A minibinder against a DUF6314 family protein

The starting design was a minibinder of 63 residues, with three helices resting against its target, a DUF6314 family protein from Wielerella bovis. Nothing was measured in a lab: the structures were predicted, and each effect was judged by how the model rated the interface.

The target sequence, possibly one domain of the protein: MMMTHDFYLFCQRINGLHFQAHSQTGSQMNWNTHGTGIVQIQMQPENTLDFNERITLANGYASTDRKRWQFLPEHMIFSRHRNGDYEALWTLVPHQDGVWRSESAYQCAPDAYSGELWRDGDALVFRLHIVGARKNEQIEYRYFQAASVSGSLKKYKGLL

The starting binder: MKSIKEQIKEMVDDMIKEAGDKKMLRKAGPIILGLANIAMEKNGLNDKKLMKELHKKIEKELQ

The predicted pose of the binder on its target:
């Protein structure tokens, strides 16, 4: 079983992500899309990492998000940046299958949000499930350390 | 002189070539697309069709 400090160390090395959204049985939303992107990790006090994410969806739309993870000895706290500040959504606790799950759902009426975090080989997987009157949605972020493109980065430094 | 759009396309092509094979491109692809988006934002270009084209290009190379 991976301890929270192991997650804290691993997260500092990730730089890329795959994003998937999937509407499940009973959903009225038709949220079926995928994308790719980068994540820039910023270290904060108290074993806290900010995930500054930029995602390009398959349809060409780009989005940003700012996530915060705090890694404490026996639990994790997940927060999202909204309206100028970070709001905590969940305390995640370990399960026997190696998956860290939200202890209780975050309520944003009429919807309930739950989350799961685990390692899958060289990737970190963060999955959200949203259930409500019109929603049954799964969102998954798969984070990894991407391969270098350092030669081309030097060539195109002025463009970036 | 090449336009910003042409420069972004050229950068993506060069990065695909630098990745070499499909295994490496699968790992580099998300970074390549993220860098294309950063280049567009830095240069005031908001071209969703171009980003869609670049995304499809990476997917095609991975088939």
């Amino acid at each position: 079983m991976m301890m929270t400090h192991d997650f804290y160390l691993f997260c500092q090395r990730i730089n890329g992500l795959h994003f998937q959204a999937h509407s499940q049985t009973g959903s009225q939303m038709n949220w079926n899309t995928h994308g790719t992107g980068i994540v820039q990790i910023q270290m904060q006090p108290e074993n806290t990492l900010d995930f500054n994410e930029r995602i390009t969806l398959a349809n060409g739309y780009a989005s940003t998000d700012r996530k915060r993870w705090q890694f404490l000895p026996e639990h994790m706290i997940f927060s999202r940046h909204r309206n100028g500040d970070y709001e905590a959504l969940w305390t995640l606790v370990p399960h026997q299958d190696g998956v860290w799950r939200s202890e209780s759902a975050y309520q944003c009426a009429p919807d309930a949000y739950s989350g799961e975090l685990w390692r899958d080989g060289d990737a970190l997987v963060f999955r959200l499930h949203i259930v409500g009157a019109r929603k049954n949605e799964q969102i998954e972020y798969r984070y990894f350390q991407a391969a270098s493109v350092s030669g081309s980065l030097k060539k195109y430094k002025g463009l970036l | 002189m090449k336009s910003i759009k042409e420069q972004i396309k050229e950068m993506v092509d060069d990065m695909i070539k630098e990745a070499g094979d499909k295994k490496m491109l699968r790992k580099a692809g998300p970074i390549i697309l993220g860098l294309a988006n950063i280049a567009m934002e830095k240069n005031g270009l908001n071209d969703k069709k171009l980003m869609k084209e670049l995304h499809k290009k990476i997917e095609k190379e991975l088939q």

The binder's first helix lay along the target's C-terminal stretch, from V149 to L160. The second reached from that stretch across to strand residues of the target, including H18, R54 and F144. The third lay by target H34 and the turn from T56 to Y61. This design was the first baseline, and each mutant was made from, and compared with, the baseline of the moment.

The first mutant, E to P at position 41, was predicted to weaken binding. Binder E41, in the second helix, had formed a salt bridge with target R54, and the mutant could not be placed reliably. Proline removes the charge and tends to disrupt helices, so either effect may have mattered.

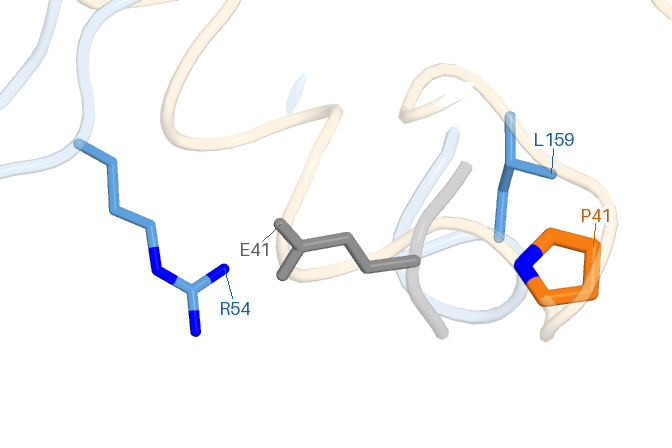
E to P at position 41, overlaid on the earlier pose, with the old side chain gray, the new one orange, and target R54 and L159 blue. Only one of the repeated predictions is pictured each time, with dashes for its possible hydrogen bonds; the text follows the consensus of the predictions, so the two can differ.

Replacing I with S at position 38 left predicted binding about the same. The binder's isoleucine had rested against the target's I38 and R54. The mutant's pose was uncertain, so contacts could not explain this tolerance.

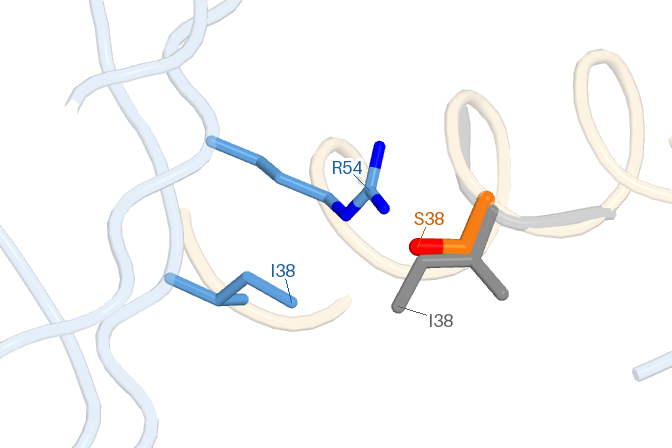
I to S at binder position 38, beside target I38 and R54.

The next mutant combined I to L at position 38, K to Y at position 48 and E to L at position 59, and was level with the baseline by the score. Binder L38 kept only target R54, position 48 traded target Y61 for G60, and position 59 lost its hydrogen bond to target H34. These changes may have been minor, or may have offset one another.

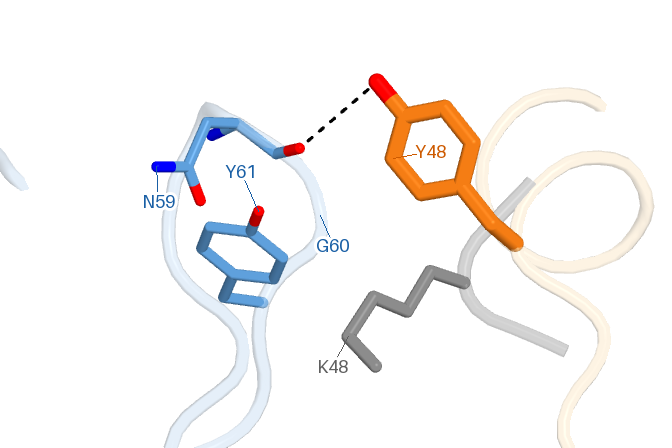
K to Y at position 48, near target N59, G60 and Y61.

For M to A at position 24, the predicted effect was neutral. This second-helix methionine had only grazed target A147, so there was probably little to lose when alanine made no lasting contact.

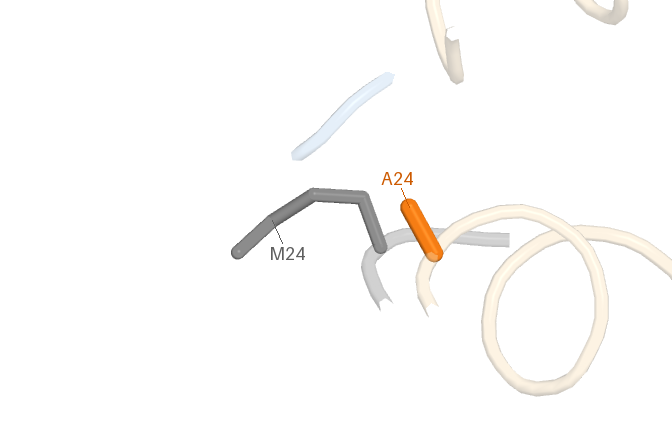
M to A at position 24, with no target residue near enough to draw.

Together, M to L at position 24, R to K at position 26 and K to A at position 52 were expected to leave affinity much as it was. Binder L24 still brushed target A147, but position 26 lost its faint touch on target H18, and positions 52 and 51 let go of target N59 and T56, respectively. Those contacts appeared dispensable.

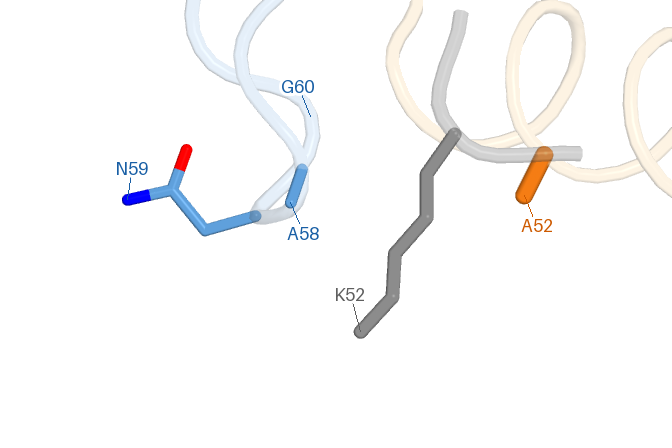
K to A at position 52, near target A58, N59 and G60.

With I to Q at position 31, the design was about as likely to bind, by the model. The isoleucine, in the second helix, had packed against target N15, I38 and A146, whereas the polar glutamine only skimmed that area. Close hydrophobic packing there seemed unnecessary.

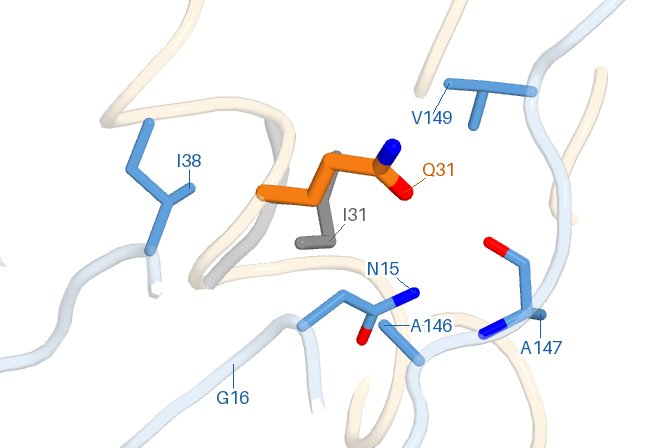
I to Q at position 31, with target residues including N15, I38 and A146.

Changing H to D at position 55 made no clear difference to predicted binding. This third-helix position lost its contact with target A58. Elsewhere, binder N37 gained a hydrogen bond to target T56 while binder K48 left target Y61, so gains may have balanced losses. The starting design remained the baseline.

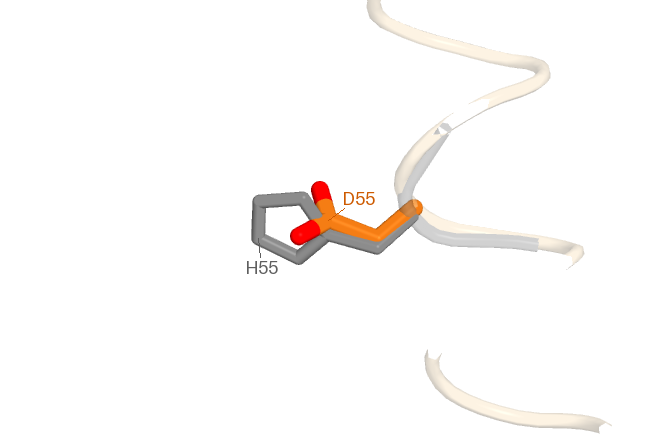
H to D at position 55, with the old binder overlaid on the new pose and no target residue drawn.

The replacement of R to Y at position 26 was predicted to strengthen binding greatly. Arginine had scarcely reached target H18. Tyrosine packed against both H18 and F144, with a backbone hydrogen bond to H18, and its ring plausibly suited these two aromatic neighbours better than a flexible, charged chain. Next door, binder K27 gained packing and a backbone-to-backbone hydrogen bond with target A147. This mutant became the baseline.

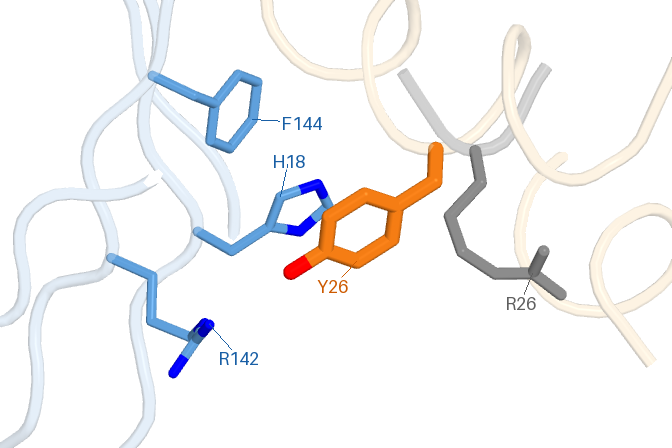
R to Y at position 26, beside target H18, R142 and F144.

A mutant with D to E at position 14, P to R at position 30 and E to Q at position 41 was far inferior by the score. Binder E14 kept the salt bridge to target K155 but lost the hydrogen bond to Y156. Binder R30 gave up proline's packing on target H18, T36 and F144, and the neutral Q41 lacked the bridge to target R54. The pose shifted, and binder Y26 lost its contacts. That loss may have been costly, but no single replacement could be blamed.

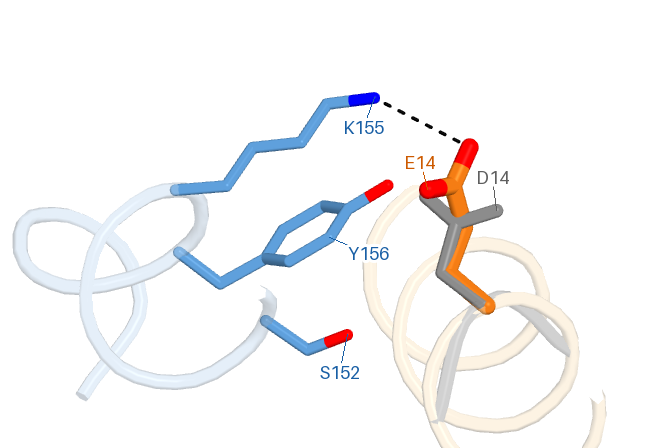
D to E at position 14, with the old binder overlaid on the new pose, near target S152, K155 and Y156.

Next, H to Y at position 55 was expected to enhance affinity. In this baseline, histidine lay against target T56, L57 and A58, hydrogen bonding to the first two. Tyrosine kept that packing, extended it over target H34, G35 and T36, and bonded instead to the backbone of G35 and T36. Its longer reach and terminal hydroxyl probably let it span both stretches. It joined Y26 in the baseline.

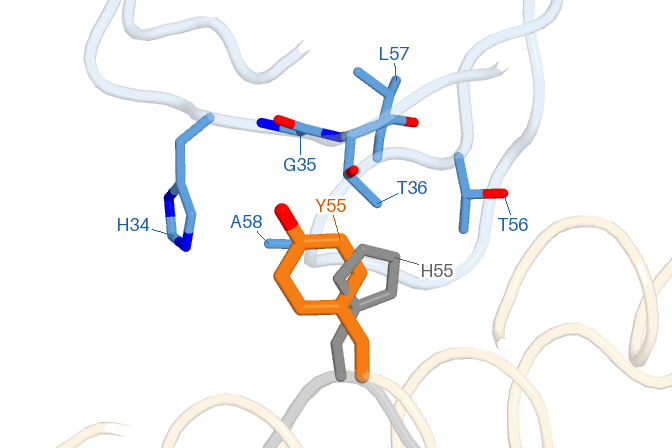
H to Y at position 55, with target H34 to T36 and T56 to A58.

For K to P at position 48, K to A at position 52 and Y to K at position 55, the predicted effect was strongly negative. All three third-helix positions lost steady contact with the target, and the binder moved. Alanine at 52 had been tolerated in an earlier combination, so the missing ring and the helical proline were the likelier causes, though neither was isolated.

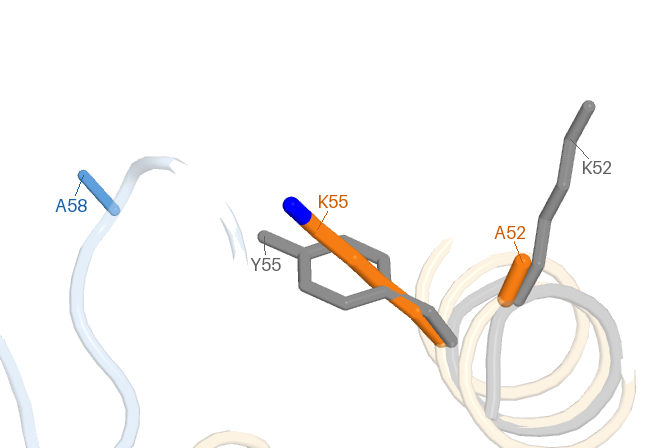
Y to K at position 55 and K to A at position 52, with the old binder overlaid on the new pose, near target A58.

On its own, Y to W at position 55 made the design much less likely to bind, by the model. Tryptophan covered the same target residues, but its hydrogen bonds went to the backbone of T56 and L57, as histidine's had, rather than G35 and T36. This suggested that an aromatic ring was not enough, and that tyrosine's shape and hydroxyl placement mattered.

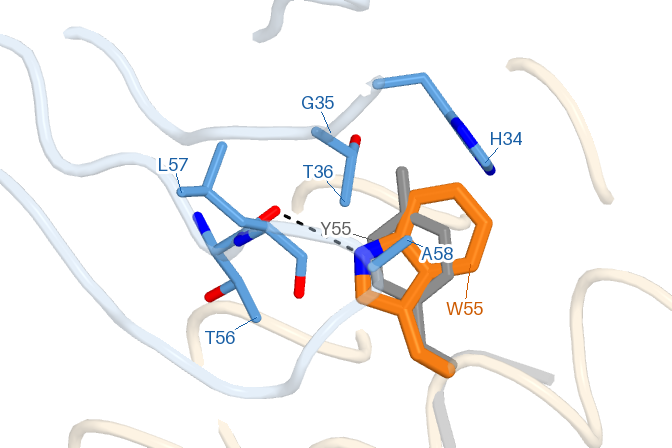
Y to W at position 55, with target H34 to T36 and T56 to A58.

The mutant with M to F at position 15 was comparable to the baseline by the score. In the first helix, phenylalanine kept methionine's contacts with target V149 and S152 and added L153. Binder D14 lost a backbone hydrogen bond to target S152, perhaps cancelling any benefit.

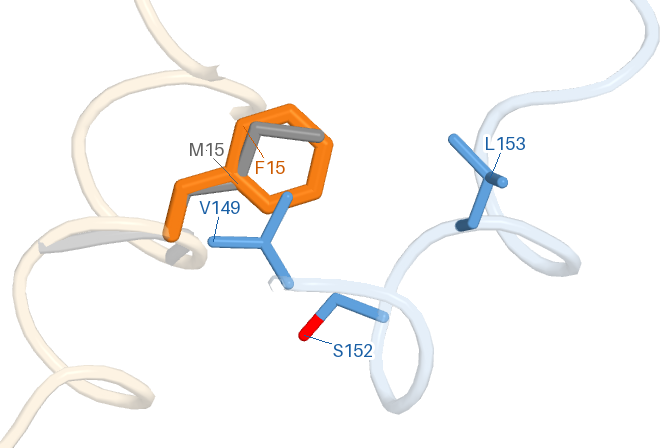
M to F at position 15, against target V149, S152 and L153.

The combination of K to R at position 27, L to K at position 35 and E to D at position 59 had a positive predicted effect. Binder R27 kept lysine's contacts, including a salt bridge to target D122, and added a hydrogen bond to the backbone of target Q145. Binder K35 lay against target L153 and L160 as leucine had, presumably through its hydrocarbon stem, and the shorter D59 still bonded to target H34. The added bond may have helped, but the credit belonged to the set, and all three entered the baseline.

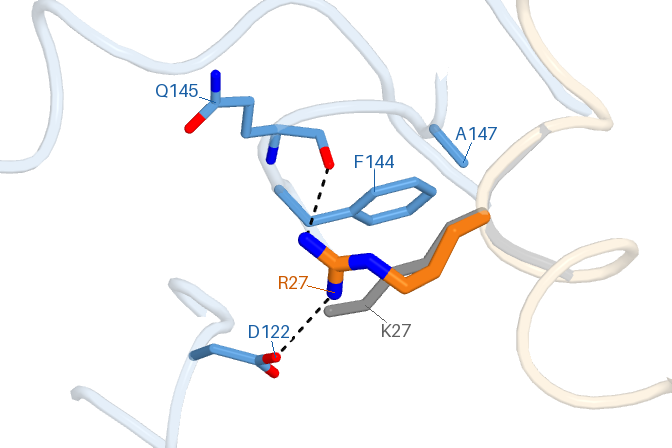
K to R at position 27, among target D122, F144, Q145 and A147.

Then M to V at position 24, P to V at position 30 and D to V at position 59 were together expected to reduce affinity sharply. Position 24 stayed marginal, position 30 exchanged target G16 for T36, and position 59 lost its bond to target H34. Binder Y26 also came away from target F144. Disturbed aromatic packing, or valine's poor fit in helices, could have contributed.

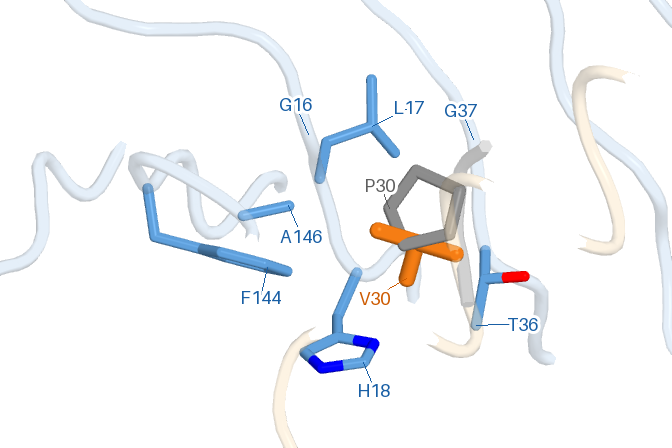
P to V at position 30, with target residues including G16, T36 and F144.

Another mutant, with A to L at position 28, N to V at position 37 and N to S at position 43, was predicted to weaken binding greatly. Binder L28 packed more closely on target A147 and V149, but neighbouring R27 lost its bonds to the target backbone at Q145 and A147. Binder V37 could not make asparagine's hydrogen bond to target T56, while position 43 still just brushed target L159. The lost polar contacts may have outweighed the added packing.

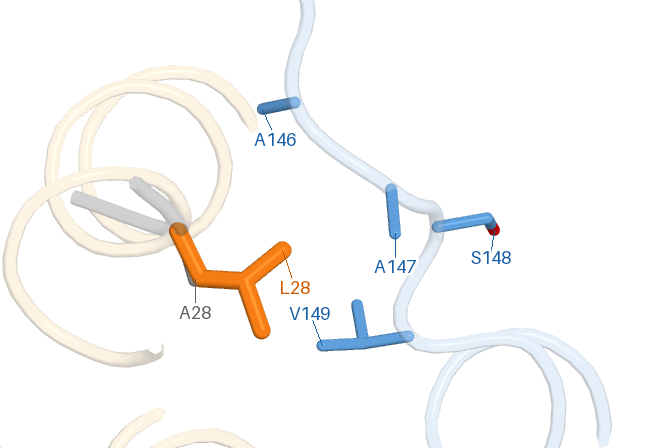
A to L at position 28, beside target A146 to V149.

With G to S at position 29, expected affinity was essentially unchanged. Glycine had lightly touched target T36, and serine added only a glancing contact with target H18, apparently too little to matter. The baseline stayed.

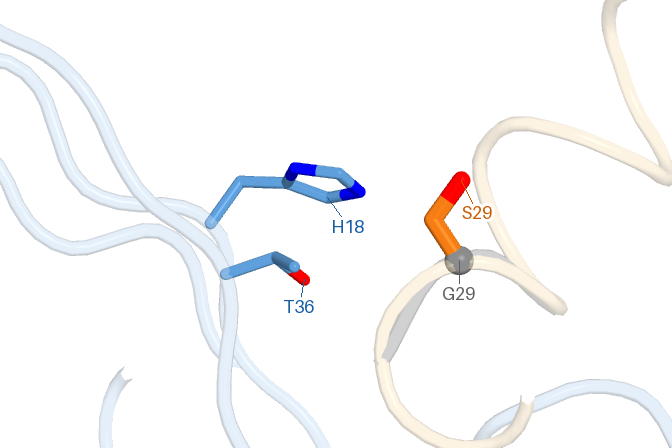
G to S at position 29, near target H18 and T36.

The best design overall carried Y26, R27, K35, Y55 and D59. It was far superior to the start by the score, and its interface was predicted with confidence.

Its sequence: MKSIKEQIKEMVDDMIKEAGDKKMLYRAGPIILGKANIAMEKNGLNDKKLMKELYKKIDKELQ

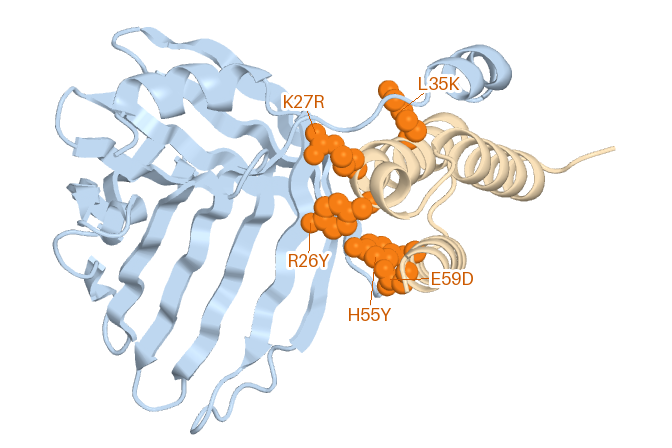
The whole final complex, with the target pale blue, the binder pale orange, and side chains that differ from the start as orange spheres.

So what did this target want from a binder? Most clearly, the predictions favored two tyrosines: one at position 26 against target H18 and F144, and one at position 55 reaching the target backbone at G35 and T36. As a group, they also favored arginine at 27 by target D122 and Q145, lysine at 35 along target L153 and L160, and aspartate at 59 by target H34.

The modelled interface also rested on hydrophobic first-helix residues, I4, I8, M11 and M15, along the target's C-terminal stretch, on acidic D14 and E41 facing target K155 and R54, and on polar N37 facing target T56, although their separate contributions were not established. Binder positions 15, 24, 29, 31 and 38 each tolerated a single replacement without gain. The predictions argued against tryptophan at 55 and proline at 41, and against combinations that removed the existing proline at 30, stripped the third helix of its contacts, or cost positions 27 and 37 their hydrogen bonds.